The binder, a nanobody, covers a patch of helix and loop on a betaproteobacterial diadenosine tetraphosphate (Ap4A) HIT family hydrolase. All structures and binding changes here come from computation, not experiment.

Target: MRVEDEDFPAFYRVIWQAHVAEWTDLDEGGQQQCMRAVSAIERVLRARLAPAKVNLATLGNVVPHLHWHVIARFDWDSHYPNPIWGNRLREVPGGARAALACPLETLDEAVRTALQALPAG

Starting nanobody: QVQLQESGGGLVQAGGSLRLSCAASGTTFSNYGWGWYRQAPGKQREWVAGIGSGGATDYADFVKGRFTISRDNAKNTVFLQMNSLKPEDTAVYYCNRINARGGSSDDPWGKGTQVTVSS

In silico complex, binder last:
């Protein structure tokens, strides 16, 4: 669920089963359920961290099954305004994790609670 | 070595207000998020509120709307304004860095400041 990353500590993935390769392998109900999960994570990140932006992307070639990235971005992060795979523009003194407004364990629980509250279908 | 001095606690009637202060030394205060924690007798220390290095704030549900965290980087100080206090808020209050790394151990804690809310 949460990706361990030194530069982007509030980075979550919604991961589909291995047999679902692309977005259009899902029917409309599956697509809707995916977007509910992505949206729930984004709302938690916005409420708890006040990021400058949230990045939503499926851009990944190494992992063959469908996955969505939900990433809190800050004006002070190491790459802003570049995408996370772009050029590093600055060092973050003390590290990005230590700059956040809430404990990561608290953030993870908030995400988990929000996902558990979603309707099943 | 981080050193922390909490102050501003006291005895107050329910519905009252207190303002806590925490002076930090031995670190570059502005690089970190800072938080307030509390511990009632016989209970585990729990996170109450936090403020990130960029100024973003977050609160535990049990204090949301009643407490306000702020910081003054020039004074290396984090504050907690506590309004509408309830007897359940009675605890020793501590400050510390949030998500900080310190080898295999957390940063040292200060002595804290006692908050007692009478009914």
């Amino acid at each position: 669920m949460r990706v361990e990353d030194e530069d982007f500590p509030a980075f979550y993935r919604v991961i589909w089963q291995a047999h679902v390769a692309e977005w259009t392998d899902l029917d409309e109900g599956g697509q809707q359920q995916c977007m509910r999960a992505v949206s729930a994570i984004e709302r938690v990140l916005r409420a708890r961290l006040a990021p400058a932006k949230v990045n939503l992307a499926t851009l990944g070639n190494v992992v063959p099954h469908l996955h969505w990235h939900v990433i809190a971005r800050f004006d002070w992060d190491s790459h802003y305004p570049n995408p996370i795979w772009g050029n590093r523009l600055r060092e973050v003194p003390g590290g990005a994790r230590a700059a956040l407004a809430c404990p990561l364990e608290t953030l993870d629980e908030a995400v988990r609670t929000a996902l558990q509250a979603l309707p099943a279908g | 070595q981080v050193q922390l001095q909490e102050s501003g606690g006291g005895l107050v009637q329910a519905g009252g207000s207190l303002r806590l202060s925490c002076a930090a030394s031995g670190t570059t205060f502005s690089n970190y998020g800072w938080g307030w924690y509390r511990q009632a007798p016989g209970k585990q220390r729990e996170w109450v509120a936090g403020i990130g290095s960029g100024g973003a704030t977050d609160y535990a549900d049990f204090v949301k709307g009643r407490f306000t965290i702020s910081r003054d980087n020039a004074k290396n100080t984090v504050f907690l304004q506590m309004n509408s206090l309830k007897p359940e808020d009675t605890a020793v209050y501590y400050c510390n860095r949030i998500n900080a790394r310190g080898g295999s151990s957390d940063d040292p804690w200060g002595k804290g400041t006692q908050v007692t809310v009478s009914s």

Numbering is sequential along each chain, not an antibody scheme. The nanobody's binding loops, CDR1 to CDR3, meet the target around Arg48 and from Pro93 to Thr106. Every substitution is in the binder, made on the best design so far and compared with it.

Is the candidate with glycine 50 to alanine and aspartate 58 to tryptophan predicted to bind more tightly or more loosely?

Result: Far more loosely, with no reliable pose. In CDR2, Gly50 originally grazes target Ala101, and Asp58 forms a salt bridge with target Arg48. Tryptophan cannot supply that charge, though either substitution could be responsible.

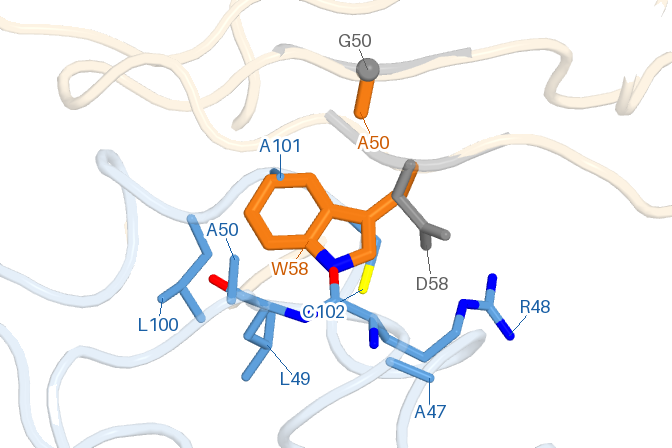
Ala50 and Trp58 overlaid on the earlier pose near target Arg48 and Ala101, with old side chains gray, new ones orange and target residues blue. Here and below, any dashes link polar atoms that lie close in one sampled model; the text counts only contacts that most of the models share.

Tyrosine 59 to methionine with arginine 101 to tyrosine would impair predicted recognition. True?

Result: True, severely, leaving no dependable pose. Tyr59 in CDR2 only brushes target Arg48, and Arg101 in CDR3 sits near the like-charged target Arg97. These contacts do not explain the loss.

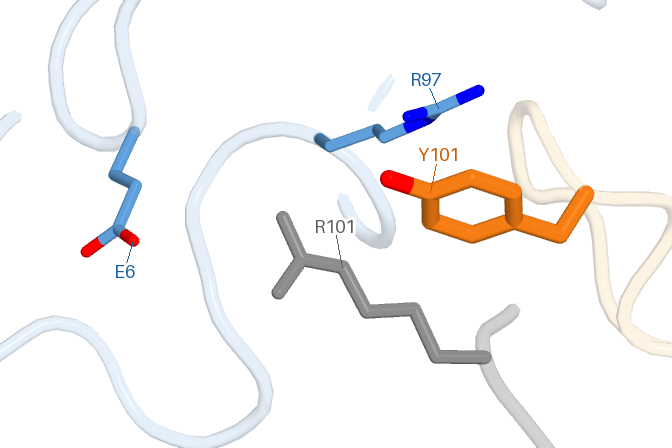
Tyr101 overlaid on the earlier pose near target Glu6 and Arg97.

Do glycine 50 to tyrosine and threonine 57 to valine give a better, worse or equivalent predicted binder?

Result: Much worse, without a credible pose. Both original CDR2 residues lightly touch target Ala101. Valine resembles threonine in size, so crowding by the tyrosine ring seems the likelier cause.

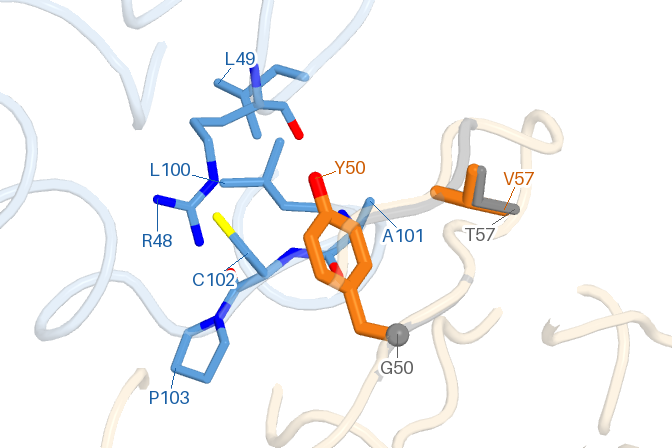
Tyr50 and Val57 overlaid on the earlier pose near target Arg48 and Ala101.

Would you expect glycine 33 to asparagine with glycine 50 to arginine to tighten or loosen binding?

Result: Predicted binding loosens drastically, and no pose is trustworthy. Gly33 in CDR1 shares a backbone hydrogen bond with target Ala98, an approach that may leave little room for a side chain.

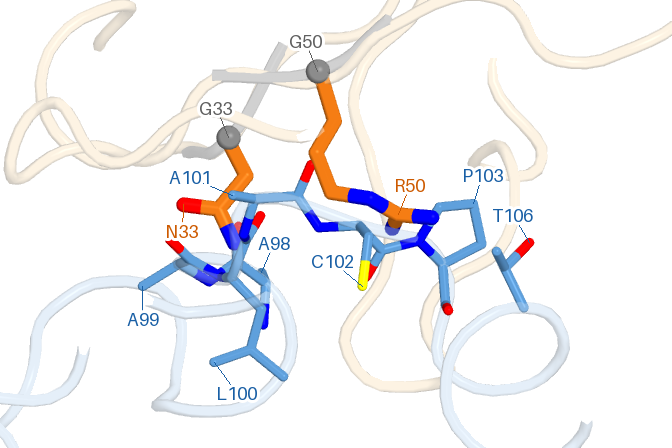
Asn33 and Arg50 overlaid on the earlier pose near target Ala98 through Pro103.

Are asparagine 31 to leucine and glycine 54 to asparagine likely to make the binder stickier?

Result: No, predicted binding is about unchanged, and neither is kept. Leu31 in CDR1 rests on target Pro93 as asparagine does. Asn54 in CDR2 skims more of the target around Trp76, without firm contact.

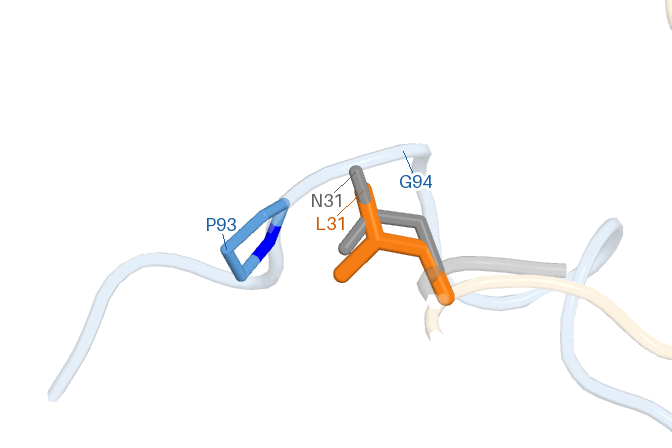
Leu31 beside target Pro93 and Gly94.

Is the candidate with isoleucine 51 to tryptophan and serine 53 to valine a tighter or looser binder in the model?

Result: Tighter, and both CDR2 substitutions carry forward. Val53 retains serine's packing and backbone hydrogen bond with target Ala99, adding packing and a backbone hydrogen bond to target Trp76. A nonpolar side chain plausibly suits these neighbors. Position 51 still just grazes target Ala101.

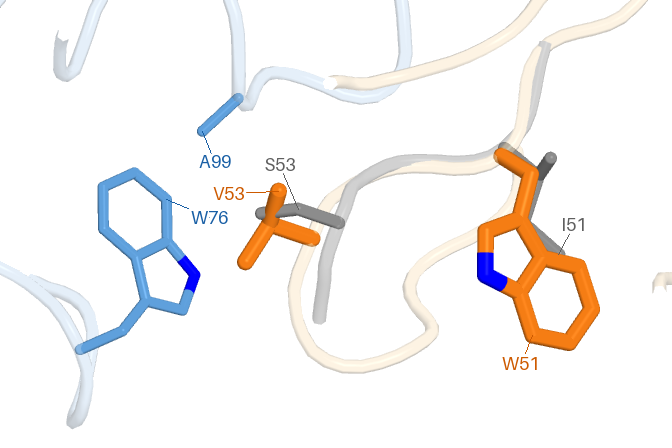
Val53 and Trp51 with target Trp76 and Ala99.

Glycine 54 to tyrosine, isoleucine 98 to aspartate and asparagine 99 to isoleucine would impair predicted recognition. True?

Result: True, greatly, with no reliable pose. In CDR3, Ile98 lies against target Cys102 and Pro103, where burying a charge is probably costly. Isoleucine also cannot make Asn99's hydrogen bonds to the target backbone. Tyr54's role is unclear.

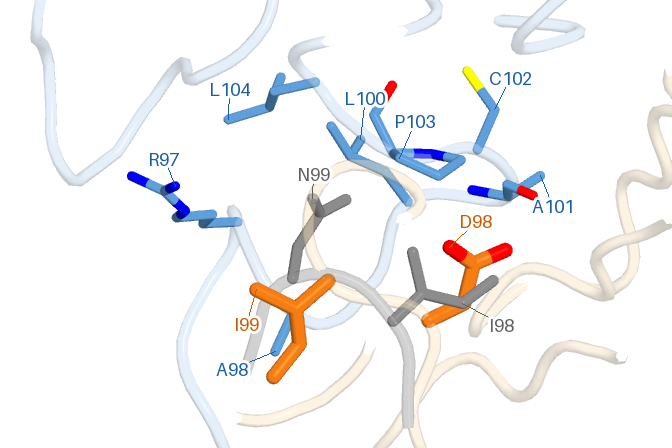
Asp98 and Ile99 overlaid on the earlier pose near target Cys102 through Leu104.

How do tyrosine 32 to isoleucine and glycine 52 to isoleucine rate: better, worse or equivalent?

Result: Predicted far worse, with the pose unresolved. Tyr32 in CDR1 covers target Gly94 and Ala98, while Gly52 in CDR2 skirts target Ala99 through Ala101. Lost ring packing, added bulk or both may matter.

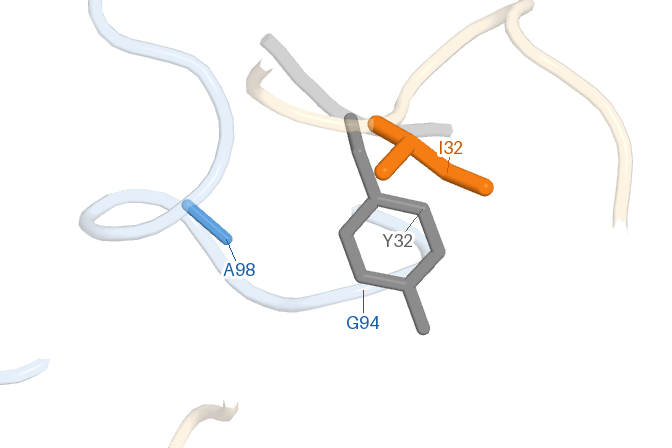
Ile32 overlaid on the earlier pose near target Gly94 and Ala98.

Would you expect aspartate 58 to serine with isoleucine 98 to valine to bind more tightly or more loosely?

Result: More tightly, by prediction, and both are kept. Ser58 trades the salt bridge for a hydrogen bond to the backbone of target Arg48. That arginine now pairs with the binder's framework Asp61 and hydrogen-bonds to the backbone of binder Tyr59. Val98, smaller but still nonpolar, adds target Ala101 to its packing.

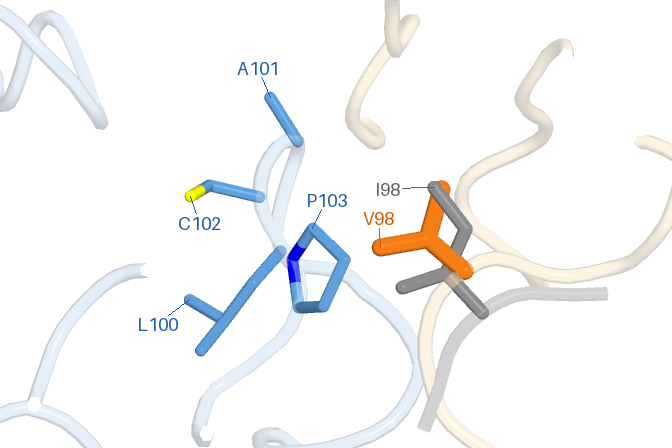
Val98 beside target Leu100 through Pro103.

Are glycine 33 to alanine, glycine 52 to serine and serine 58 to aspartate likely to make the binder stickier?

Result: No, it is predicted less sticky. Ala33 and Ser52 add packing along target Ala99 through Ala101, and Asp58 regains its salt bridge. However, binder Asp61 loses target Arg48 and binder Val53 loses target Trp76, suggesting an unfavorable shift in fit.

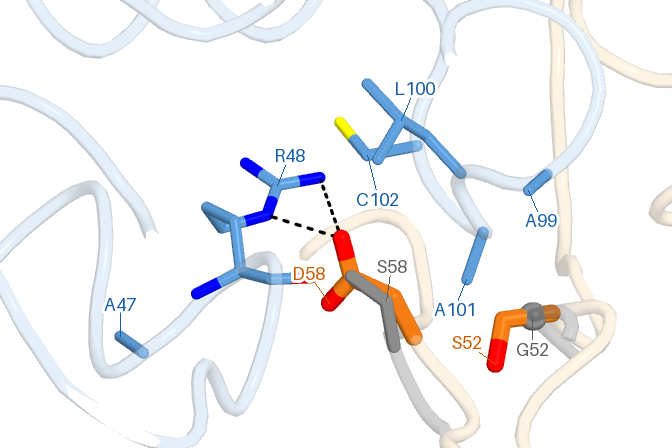
Asp58 and Ser52 with target Arg48 and Ala99 through Cys102.

Is the candidate with asparagine 31 to leucine and valine 98 to glycine predicted to be tighter or looser?

Result: Looser. Leu31 maintains contact with target Pro93, but Gly98 gives up the packing on target Ala101 through Pro103, and binder Asn99 loses hydrogen bonds to the target backbone. Since Leu31 appeared tolerated earlier, the missing valine is the likelier cause.

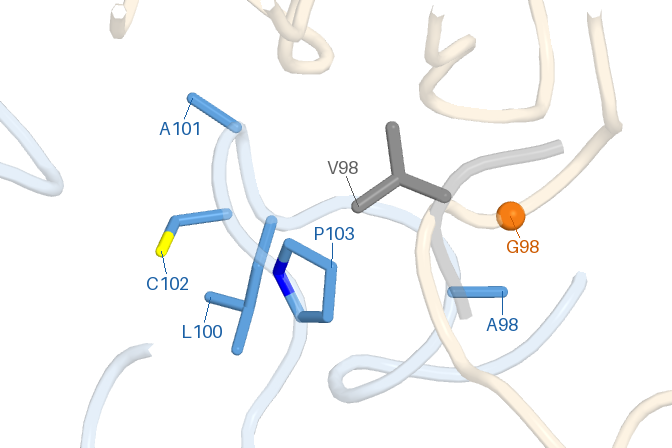
Gly98 with target Ala98 and Leu100 through Pro103.

Serine 58 to isoleucine with arginine 101 to tyrosine would impair predicted recognition. True?

Result: True. Ile58 leans on target Arg48 but lacks serine's hydrogen-bonding hydroxyl, and binder Tyr59 loses its bond to that arginine too. Tyr101's new packing on target Pro103 apparently does not compensate.

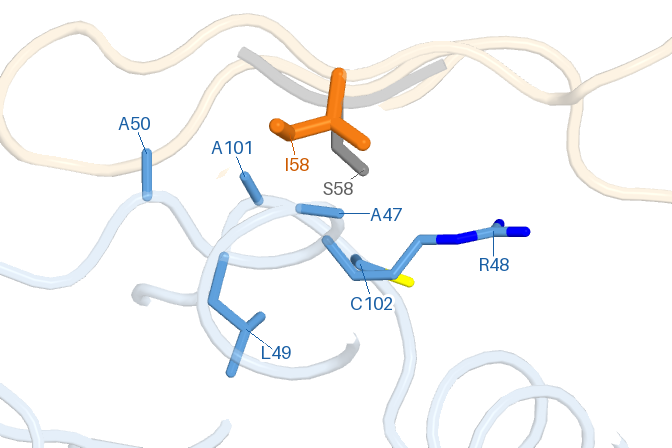
Ile58 near target Arg48 and Ala101.

Do glycine 52 to aspartate, serine 58 to arginine and arginine 101 to serine give a better, worse or equivalent predicted binder?

Result: Much worse, with no convincing pose. Asp52 could push charge against the target's nonpolar Ala99 through Ala101, and Arg58 could repel target Arg48. Binder Arg101 has only faint contacts to lose.

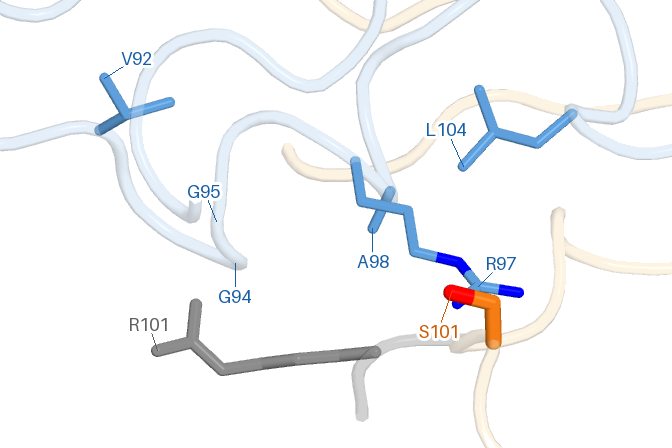
Ser101 overlaid on the earlier pose near target Gly94, Arg97 and Ala98.

Would you expect glycine 33 to leucine with arginine 101 to histidine to tighten or loosen binding?

Result: Predicted binding loosens sharply, and the pose becomes uncertain. Leucine may obstruct Gly33's close backbone approach to target Ala98, although His101 could contribute.

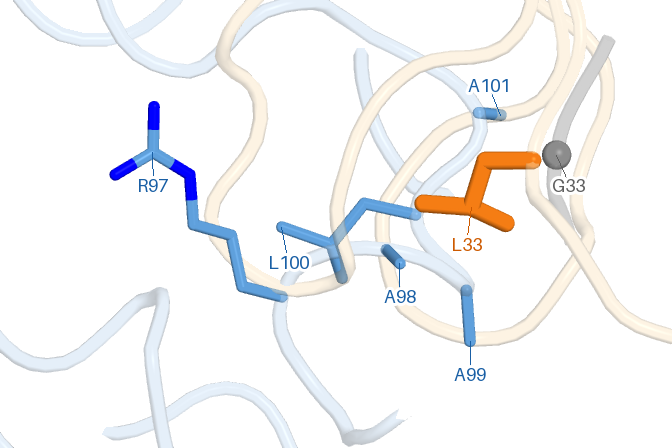
Leu33 overlaid on the earlier pose near target Arg97 through Ala101.

Are tryptophan 51 to isoleucine, glycine 54 to arginine and asparagine 99 to aspartate likely to make the binder stickier?

Result: Yes, it is predicted stickier, and all three carry forward. Where glycine only brushed target Trp76, Arg54 packs against it and forms a salt bridge with target Asp75. Asp99 loses asparagine's hydrogen bonds but lies against target Arg97 and Ala98, where negative charge may suit the arginine. Binder Val53 loses its hydrogen bond to target Trp76, and the restored Ile51 remains peripheral. No substitution's share is isolated.

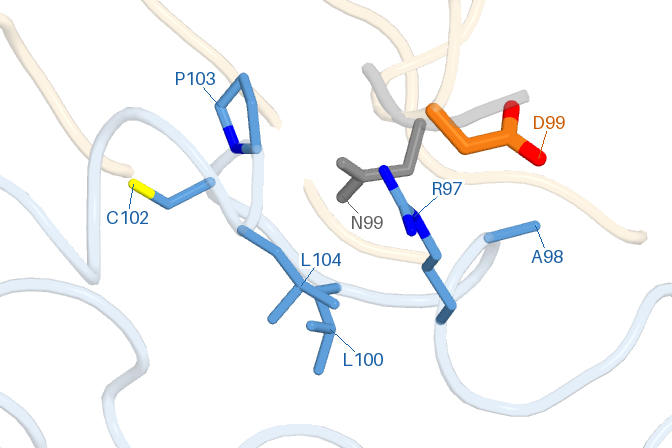
Asp99 near target Arg97, Ala98 and Pro103.

Is the candidate with asparagine 31 to tyrosine, glycine 33 to threonine and tyrosine 59 to leucine predicted to be tighter or looser?

Result: Far looser, with no dependable pose. Threonine may crowd the approach to target Ala98. The other substitutions could disturb Asn31's contact with target Pro93 or Tyr59's backbone bond to target Arg48.

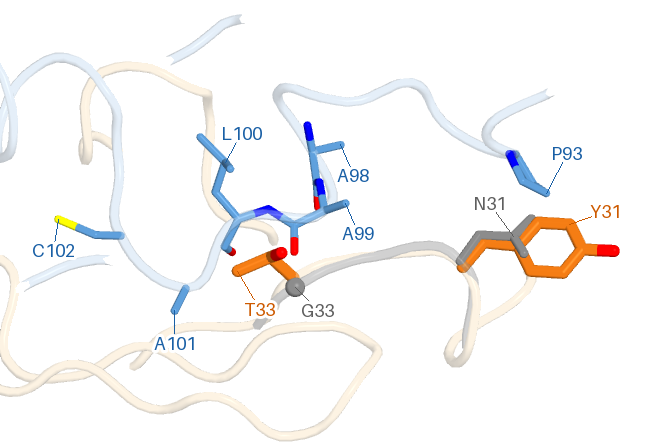
Thr33 and Tyr31 overlaid on the earlier pose near target Pro93 and Ala98.

The best design overall differs from the start by Val53, Arg54, Ser58, Val98 and Asp99. It is predicted to bind far better, with a confidently modelled interface.

Final nanobody: QVQLQESGGGLVQAGGSLRLSCAASGTTFSNYGWGWYRQAPGKQREWVAGIGVRGATSYADFVKGRFTISRDNAKNTVFLQMNSLKPEDTAVYYCNRVDARGGSSDDPWGKGTQVTVSS

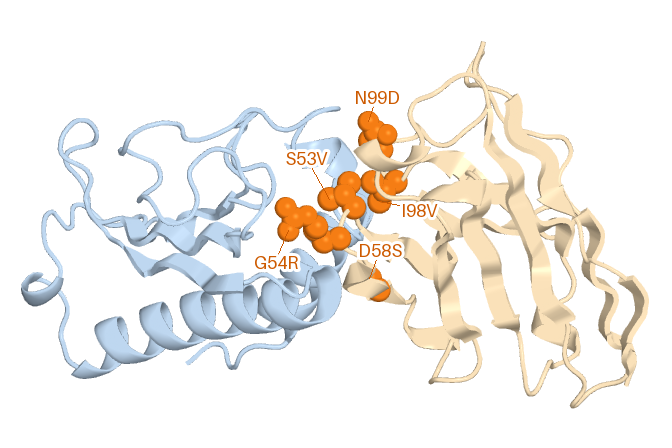
The final complex, target pale blue and binder pale orange, with side chains that differ from the start as orange spheres.

For this target, the predictions favor compact nonpolar side chains at binder position 53, against target Trp76 and Ala99, and at position 98, against target Leu100, Cys102 and Pro103. Binder Tyr32 covers target Gly94 and Ala98, and framework Trp47 covers target Cys102, Pro103 and Thr106. They also favor binder Arg54 opposite target Asp75, binder Asp99 beside target Arg97, and a small hydrogen-bonding serine at 58, with binder Tyr59 and Asp61 also engaging target Arg48.

They argue against bulk at binder position 58, charge or a missing side chain at 98, and replacing glycines 33, 50 and 52. Every candidate altering those glycines fares worse, though always alongside other substitutions, so the need for close backbone approach remains an inference.